The target is a coiled coil domain-containing protein from Planctomycetota, and the sequence used here may be just one domain of it. The site is a mostly helical stretch in which acidic side chains and lysines surround a hydrophobic patch of isoleucine and valine.

Target sequence: MSARKDYIRKLDEELREWDRKIEELEVQVEKATIDDKVEIIDHIERLKTKQKLARKKHEELEQAHESVWEGLRDGVDSIFDDMISYTEAVMSKFKD

Starting sequence of the 75-residue minibinder: SKEKIERARKVLKRIAGKAARKKARLERKKAAADDDDDDDAEEIEELFESYKRDLKIFRTLSKDLAKLEAEAAAQ

Structure prediction before any mutation:
Amino acid sequence: MSARKDYIRKLDEELREWDRKIEELEVQVEKATIDDKVEIIDHIERLKTKQKLARKKHEELEQAHESVWEGLRDGVDSIFDDMISYTEAVMSKFKD
Amino acid sequence: SKEKIERARKVLKRIAGKAARKKARLERKKAAADDDDDDDAEEIEELFESYKRDLKIFRTLSKDLAKLEAEAAAQ
């Protein structure tokens, strides 16, 4: 019970932090050269698509029966790890 | 160059399409909204903020594109 609630809360916090990171990239679009603007916009779209999948999986975990939630965890971790890795790569490339 | 201009034009069309779809979704959600449902109000506000961000990106890219087109025409 508490391990499940802690895990779900941790994922929710990660989703909120990613919202903030996407907003940072949107602000950077204003300052960027036109070449970088177009590239950052493409990355933002990919980030939003990955985040939408992560939100869907987070919701599925919240609604899962207690007997099955642990079986969903590995798939959810994989999706969140992919999002984290991609986000870090994008932020590092355009962080000045 | 012409490649930069064409790529930027394609991105602008894509953003405009997304903004138009979000505006249409906003109108449908507002028409279907239950006045007593706080979840409906929150969804509408989040969609509206997302719509405003698309418009801001569109405006800034449009400005840069116009400048690039003017520079290309002067050459």
């Amino acid at each position: 019970m508490s391990a499940r609630k802690d895990y779900i809360r941790k994922l929710d916090e990660e989703l909120r932090e990613w919202d903030r990171k996407i907003e940072e990239l949107e602000v950077q679009v204003e300052k960027a050269t036109i070449d970088d603007k177009v590239e950052i916009i493409d990355h933002i779209e990919r980030l939003k698509t990955k985040q939408k999948l992560a939100r869907k999986k987070h919701e599925e975990l919240e609604q899962a029966h207690e007997s099955v939630w642990e079986g969903l965890r590995d798939g959810v971790d994989s999706i969140f790890d992919d999002m984290i890795s991609y986000t870090e790569a994008v932020m590092s490339k355009f962080k000045d | 160059s012409k490649e930069k201009i064409e790529r930027a034009r394609k991105v602008l069309k894509r953003i405009a399409g997304k903004a138009a779809r979000k505006k249409a979704r906003l109108e449908r959600k507002k028409a279907a909204a239950d006045d007593d449902d706080d979840d409906d109000a929150e969804e509408i506000e989040e969609l509206f903020e997302s719509y405003k961000r698309d418009l801001k990106i569109f405006r800034t890219l449009s400005k840069d594109l116009a400048k690039l087109e003017a520079e290309a025409a002067a050459q």

In the starting complex, the binder's first helix runs past target I34, D35, V38, I41, D42 and E45, while its second meets target E26, E30, I34, K37 and I41. All structures and effects described here are computed rather than measured. Each candidate is made from the best design so far and compared with it, and every swap is in the binder.

The first candidate combines I to K at position 15 with R to A at position 53. I15, in the first helix, rests against target I41, and R53, in the second, forms a salt bridge with target E26 while lying near the like charge of target K48. In the prediction, the pair appears to impair binding severely, and it is dropped. No reliable complex emerges. Placing a charge against a hydrophobic residue and removing a salt bridge are both plausible causes.

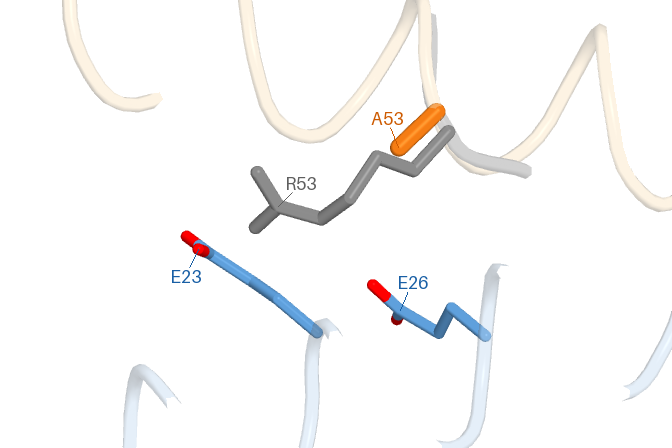
R to A at position 53, overlaid on the earlier design's pose near target E23 and E26, with the old side chain gray, the new one orange and target residues blue. In every panel, a dashed line is a polar contact in that particular model; some don't hold up in repeat predictions, and the text doesn't count them.

The next candidate makes two swaps in the first helix, R to K at position 7 and K to T at position 18. R7 touches target V38 and pairs with target D42, while K18 pairs with target E45. The binder bearing them is predicted to engage the target about as tightly as the starting design, which stays. K7 still touches V38 but loses the salt bridge, and T18 has no lasting contact. The contacts do not explain why these losses cost so little.

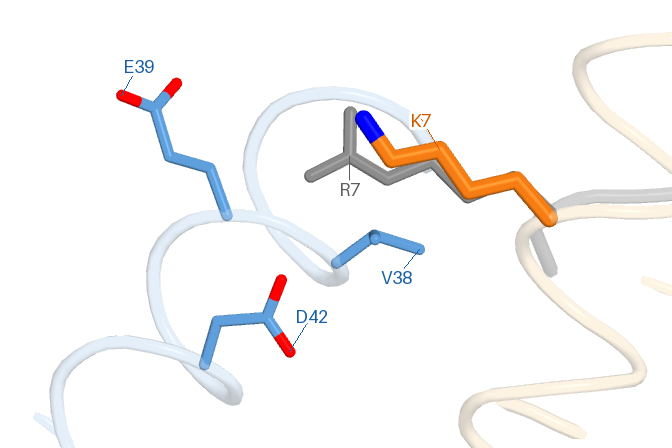
R to K at position 7, with target V38, E39 and D42.

A to V at position 8 is tried with V to A at position 11. Both lie in the first helix, A8 against target I34 and V11 against target V38 and I41. This variant shows greatly reduced predicted binding and is discarded. The model cannot place it with confidence. Valine may crowd a space that suits alanine, or alanine may leave the hydrophobic patch poorly covered.

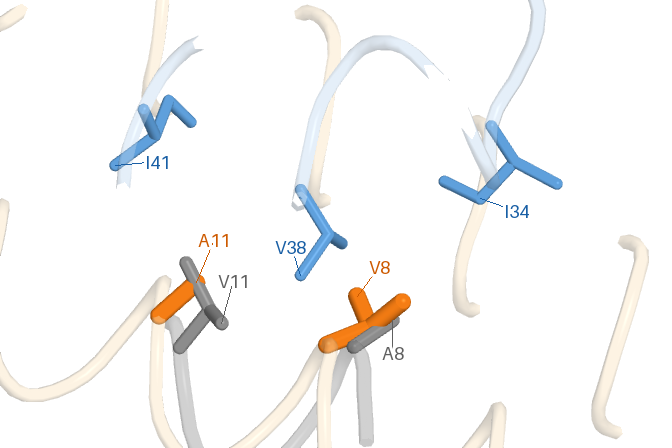
A to V at position 8 and V to A at position 11, with target I34, V38 and I41.

In the second helix, S to E at position 50 accompanies K to R at position 56. S50 has no consistent contact with the target, whereas K56 forms a salt bridge with target E30. Predicted binding improves, and this candidate becomes the best design so far. R56 keeps the bridge, and E50 stays clear of the target. Arginine's broad guanidinium group may pair better with the carboxylate, or glutamate may steady the helix, so neither swap can take the credit alone.

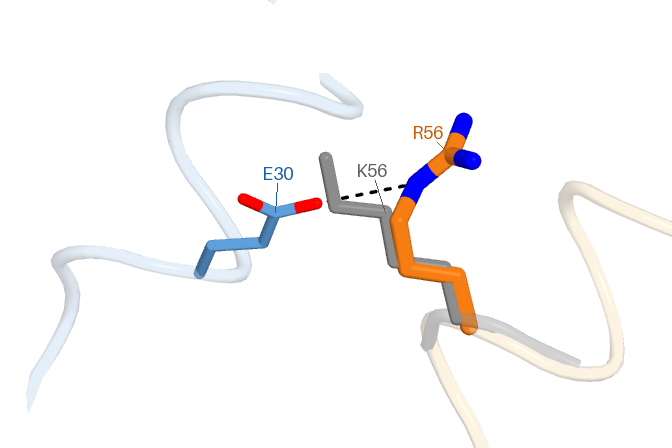
K to R at position 56, with target E30.

Another candidate joins K to R at position 4 with D to L at position 64. K4, early in the first helix, pairs with target D35. D64, in the second, lies against target I34 and K37 and forms a salt bridge with the lysine. Following these swaps, the complex is predicted to be far less stable, and they are set aside. No dependable pose is found. Arginine preserves the charge at position 4, so the loss of K37's acidic partner is the likelier cause.

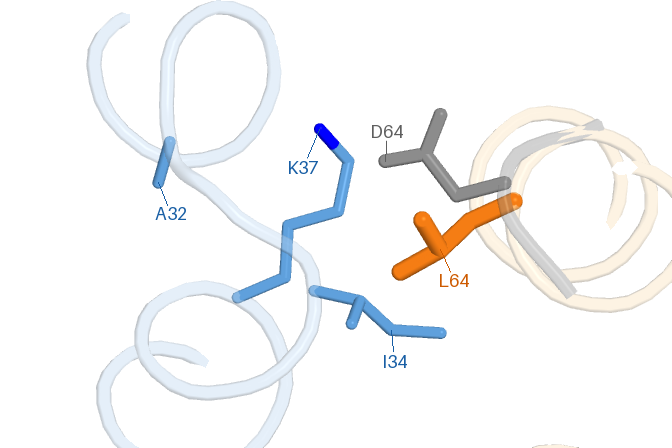
D to L at position 64, overlaid on the earlier design's pose, with target A32, I34 and K37.

K to R at position 4 is then tested alone, replacing the lysine that pairs with target D35. It appears to improve modelled binding and is carried forward. R4 touches D35 and keeps the salt bridge, perhaps with better reach or hydrogen-bond geometry. This also points to leucine at position 64 as the source of the previous candidate's decline.

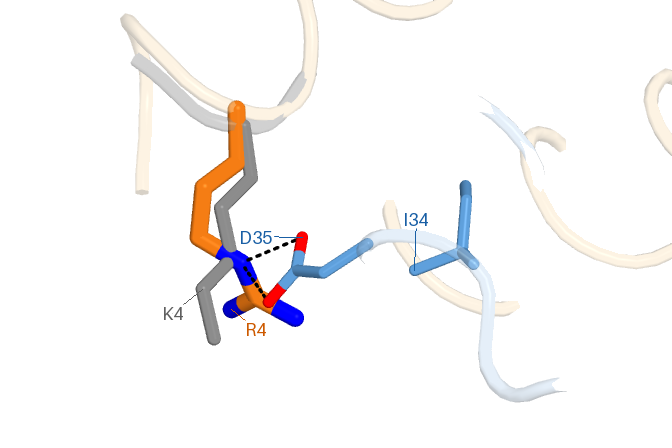
K to R at position 4, with target I34 and D35.

V to I at position 11 comes with K to V at position 18, altering the valine on target V38 and I41 and the lysine paired with target E45. The resulting binder is expected to engage the target far less tightly than the best design so far, and is not kept. It docks differently, with I11 only grazing target I34, D35 and V38, and V18 making no regular contact. Position 18 gave up its charge earlier without evident cost, so a poor fit of isoleucine is plausible, though valine at 18 could also disturb the helix.

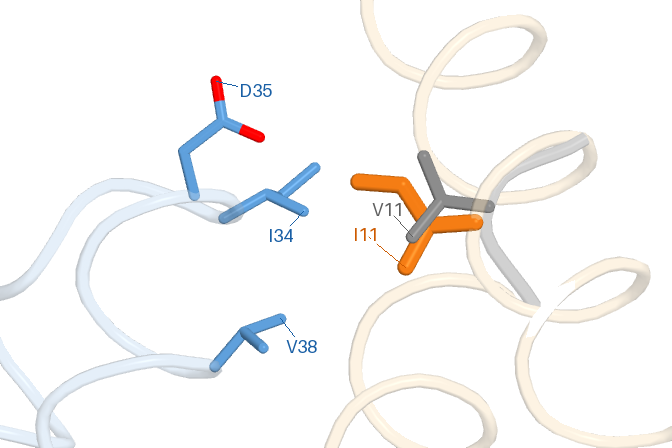
V to I at position 11, with the old binder overlaid on the new pose and target I34, D35 and V38 drawn.

R to G at position 7 is paired with D to P at position 64. The outgoing residues form salt bridges with target D42 and K37, respectively. The variant shows much weaker predicted binding and is dropped. Its position on the target is uncertain. Besides removing charge pairs, glycine tends to loosen a helix and proline interrupts its backbone hydrogen bonds, so both helices may suffer.

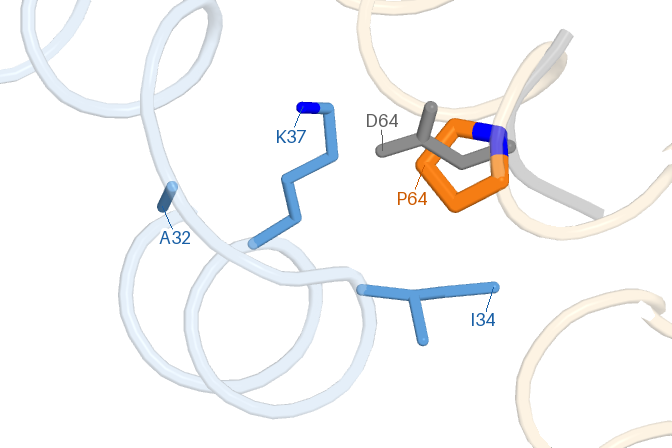
D to P at position 64, overlaid on the earlier design's pose, with target A32, I34 and K37.

R to N at position 7, on its own, replaces the arginine that lies on target V38 and pairs with target D42. Computed binding deteriorates, so arginine stays. N7 holds no steady contact with the target. Short and neutral, asparagine presumably can neither cover the valine nor complement the aspartate.

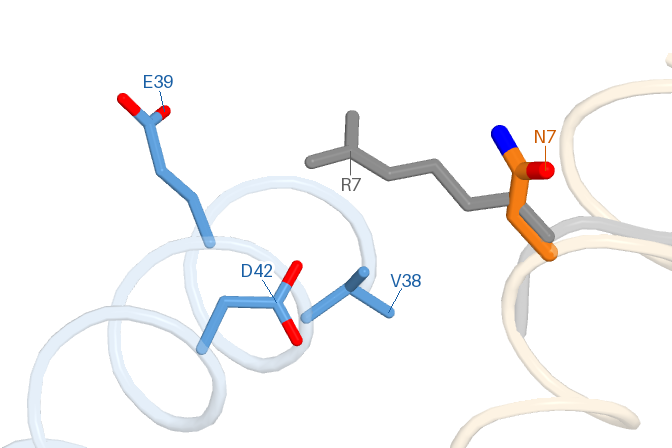
R to N at position 7, with target V38, E39 and D42.

The next swaps are I to L at position 15 and T to S at position 60. I15 sits against target I41, and T60, in the second helix, only brushes target E30 and K37. Following these changes, the modelled complex is more stable, and both are adopted. L15 still covers I41 and S60 forms a hydrogen bond with K37, although binder K18 loses contact with target E45. The new hydrogen bond may help, as may replacing β-branched residues with ones better suited to a helix, but the contributions cannot be separated.

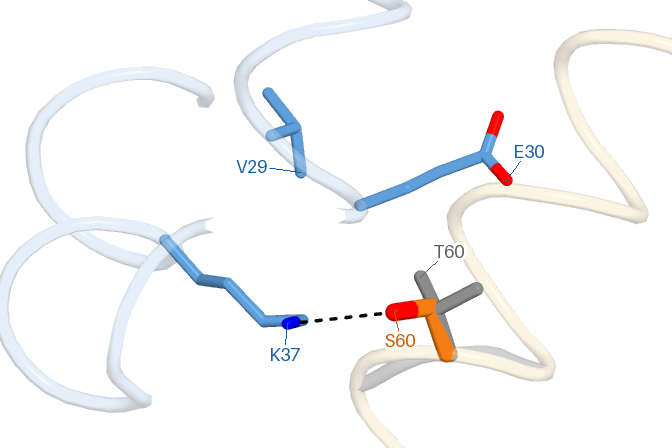
T to S at position 60, with target V29, E30 and K37.

R to K at position 7 is now tried alone, again replacing the partner of target V38 and D42. The swap appears to impair predicted binding sharply and is not retained. No trustworthy pose is obtained. Charge alone seems insufficient, perhaps because lysine lacks arginine's reach toward D42. Lysine was tolerated in the starting design alongside threonine at position 18, so its cost evidently depends on the surrounding sequence.

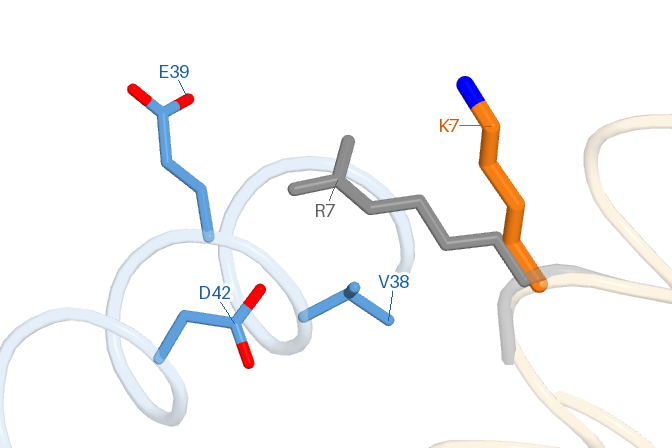
R to K at position 7, overlaid on the earlier design's pose, with target V38, E39 and D42.

F to D at position 48 changes a second-helix residue with no regular target contact. The binder bearing it is predicted to engage the target about as tightly as the best design so far, which stands. D48 also stays off the interface, which probably explains the tolerance. Elsewhere, binder V11 regains a contact with target V38 that had lapsed, without clear benefit.

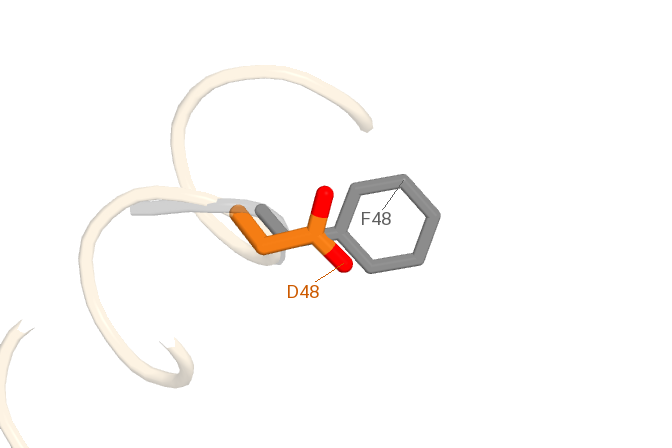
F to D at position 48, with no target residue near enough to draw.

E to R at position 3 reverses a charge near the start of the first helix, where the glutamate has no lasting target contact. The variant shows greatly reduced computed binding and is discarded. The model settles on no reliable arrangement, and the contacts offer no explanation. Glutamate may stabilize this end of the helix, where a positive charge is generally less favorable.

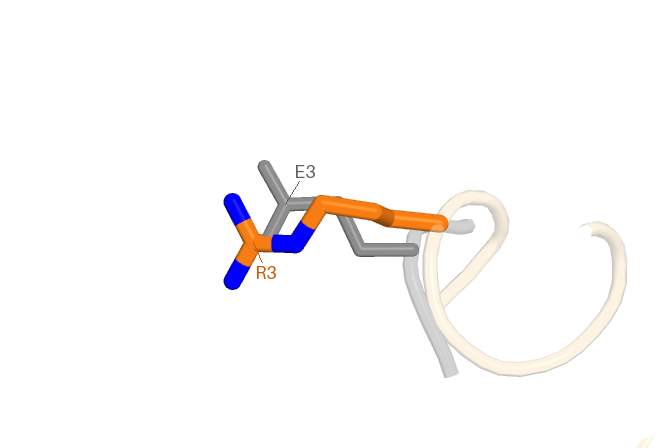
E to R at position 3, overlaid on the earlier design's pose, with no target residue in range.

R to K at position 25, in the first helix, is combined with E to Q at position 42, in the second. Neither original residue consistently touches the target. Predicted binding remains comparable, and the swaps are not taken up. The new residues also lie away from the target, as suits a neutral result, while binder V11 again picks up target V38.

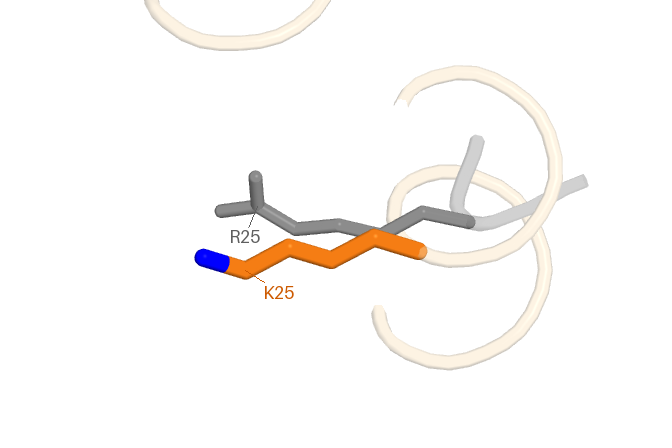
R to K at position 25, with no target residue close enough to show.

R to K at position 7 is next joined by K to R at position 30. R7 contacts target V38 and D42, whereas K30, farther along the first helix, has no steady partner on the target. Following the swaps, the complex is expected to be much less stable, and the candidate is dropped. The pose shifts, and neither new residue holds a contact. Position 7 is the likely cause, since lysine there was costly by itself in this background.

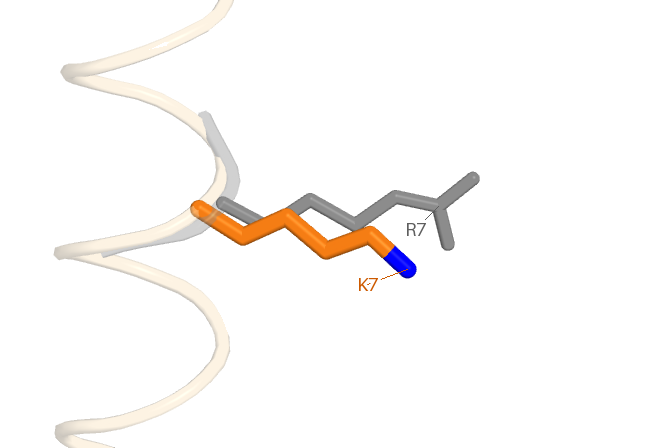
R to K at position 7, with the old binder overlaid on the new pose and no target residue in range.

R to K at position 4 and R to S at position 7 replace the arginines paired with target D35 and D42. Together they appear to impair modelled binding severely, so both arginines remain. The binder cannot be placed with confidence. Lysine was already the less favored residue at position 4, and serine is probably too short to substitute at 7.

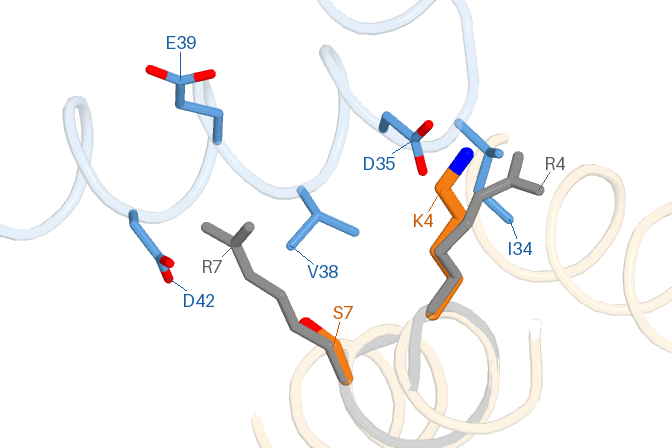
R to K at position 4 and R to S at position 7, overlaid on the earlier design's pose, with target I34, D35, V38, E39 and D42.

A further candidate couples R to K at position 7 with V to L at position 11. R7 meets target V38 and D42, and V11 rests on target I41. This binder is predicted to engage the target less tightly than the best design so far, and is not kept. K7 touches V38 without bridging to D42, while L11 covers both V38 and I41. The decline is milder than with K7 alone, suggesting that leucine's wider hydrophobic contact partly compensates.

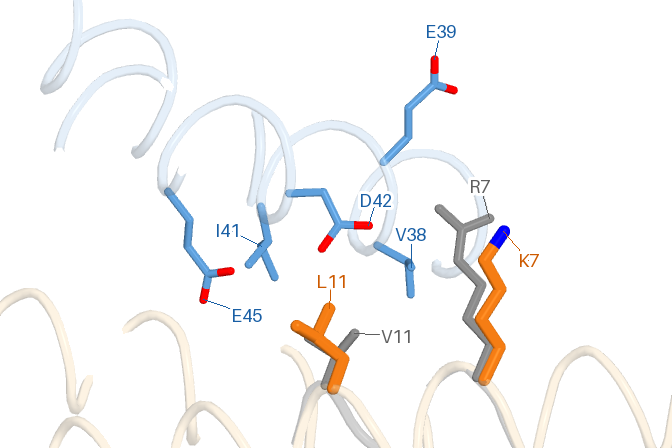
R to K at position 7 and V to L at position 11, with target V38, E39, I41, D42 and E45.

K to Y at position 18 is tested with D to S at position 64. K18 by now has no stable target contact, while D64 lies against target I34 and pairs with target K37. The variant shows far weaker predicted binding and is set aside. No credible pose results. Losing the aspartate is the likelier cause, in line with the other swaps at position 64, though a bulky tyrosine could contribute.

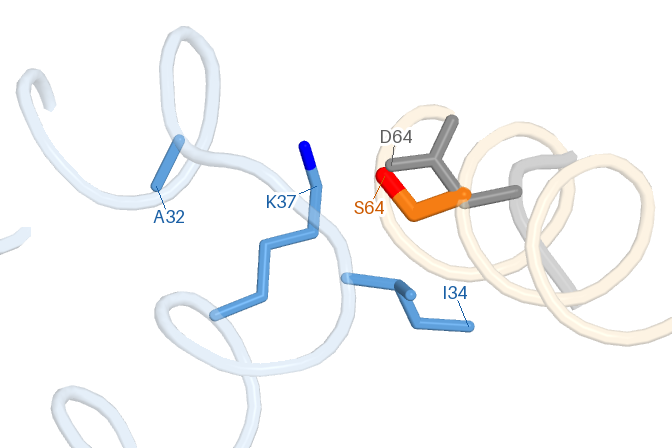
D to S at position 64, overlaid on the earlier design's pose, with target A32, I34 and K37.

The best design overall carries K to R at positions 4 and 56, I to L at position 15, S to E at position 50 and T to S at position 60. Its interface is modelled with confidence, and its predicted binding is far better than that of the starting design.

Final sequence: SKERIERARKVLKRLAGKAARKKARLERKKAAADDDDDDDAEEIEELFEEYKRDLRIFRSLSKDLAKLEAEAAAQ

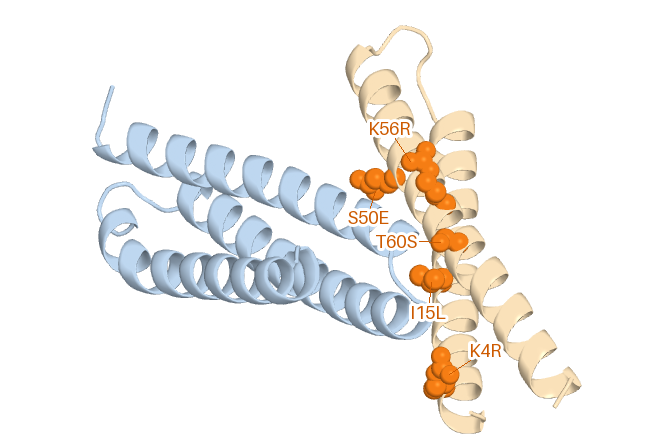
The final complex, with the target pale blue, the binder pale orange and side chains that differ from the start as orange spheres.

For this target, the predictions favor a hydrophobic center bordered by complementary charges. Binder V11, L15 and I57 cover target I41, while L61, L65 and L68 gather on target I34. Around them, binder R4 pairs with target D35, R7 with D42, R14 with D42 and E45, and R53 with E23 and E26, and R56 lies against E30. Target K37 is met by the carboxylate of binder D64 and the hydroxyl of S60. The evidence is most direct for arginine at positions 4 and 7 and aspartate at 64, whereas positions 14, 57, 61, 65 and 68 were never varied.

The predictions disfavor replacing R7, even with lysine, or removing the acid at position 64. Combined swaps also caution against a charge at position 15, alanine or isoleucine at 11, and glycine or proline in the contacting helices. Positions 25, 42 and 48, away from the interface, tolerate the changes tried, but the result for arginine at position 3 shows that a residue need not touch the target to affect predicted binding.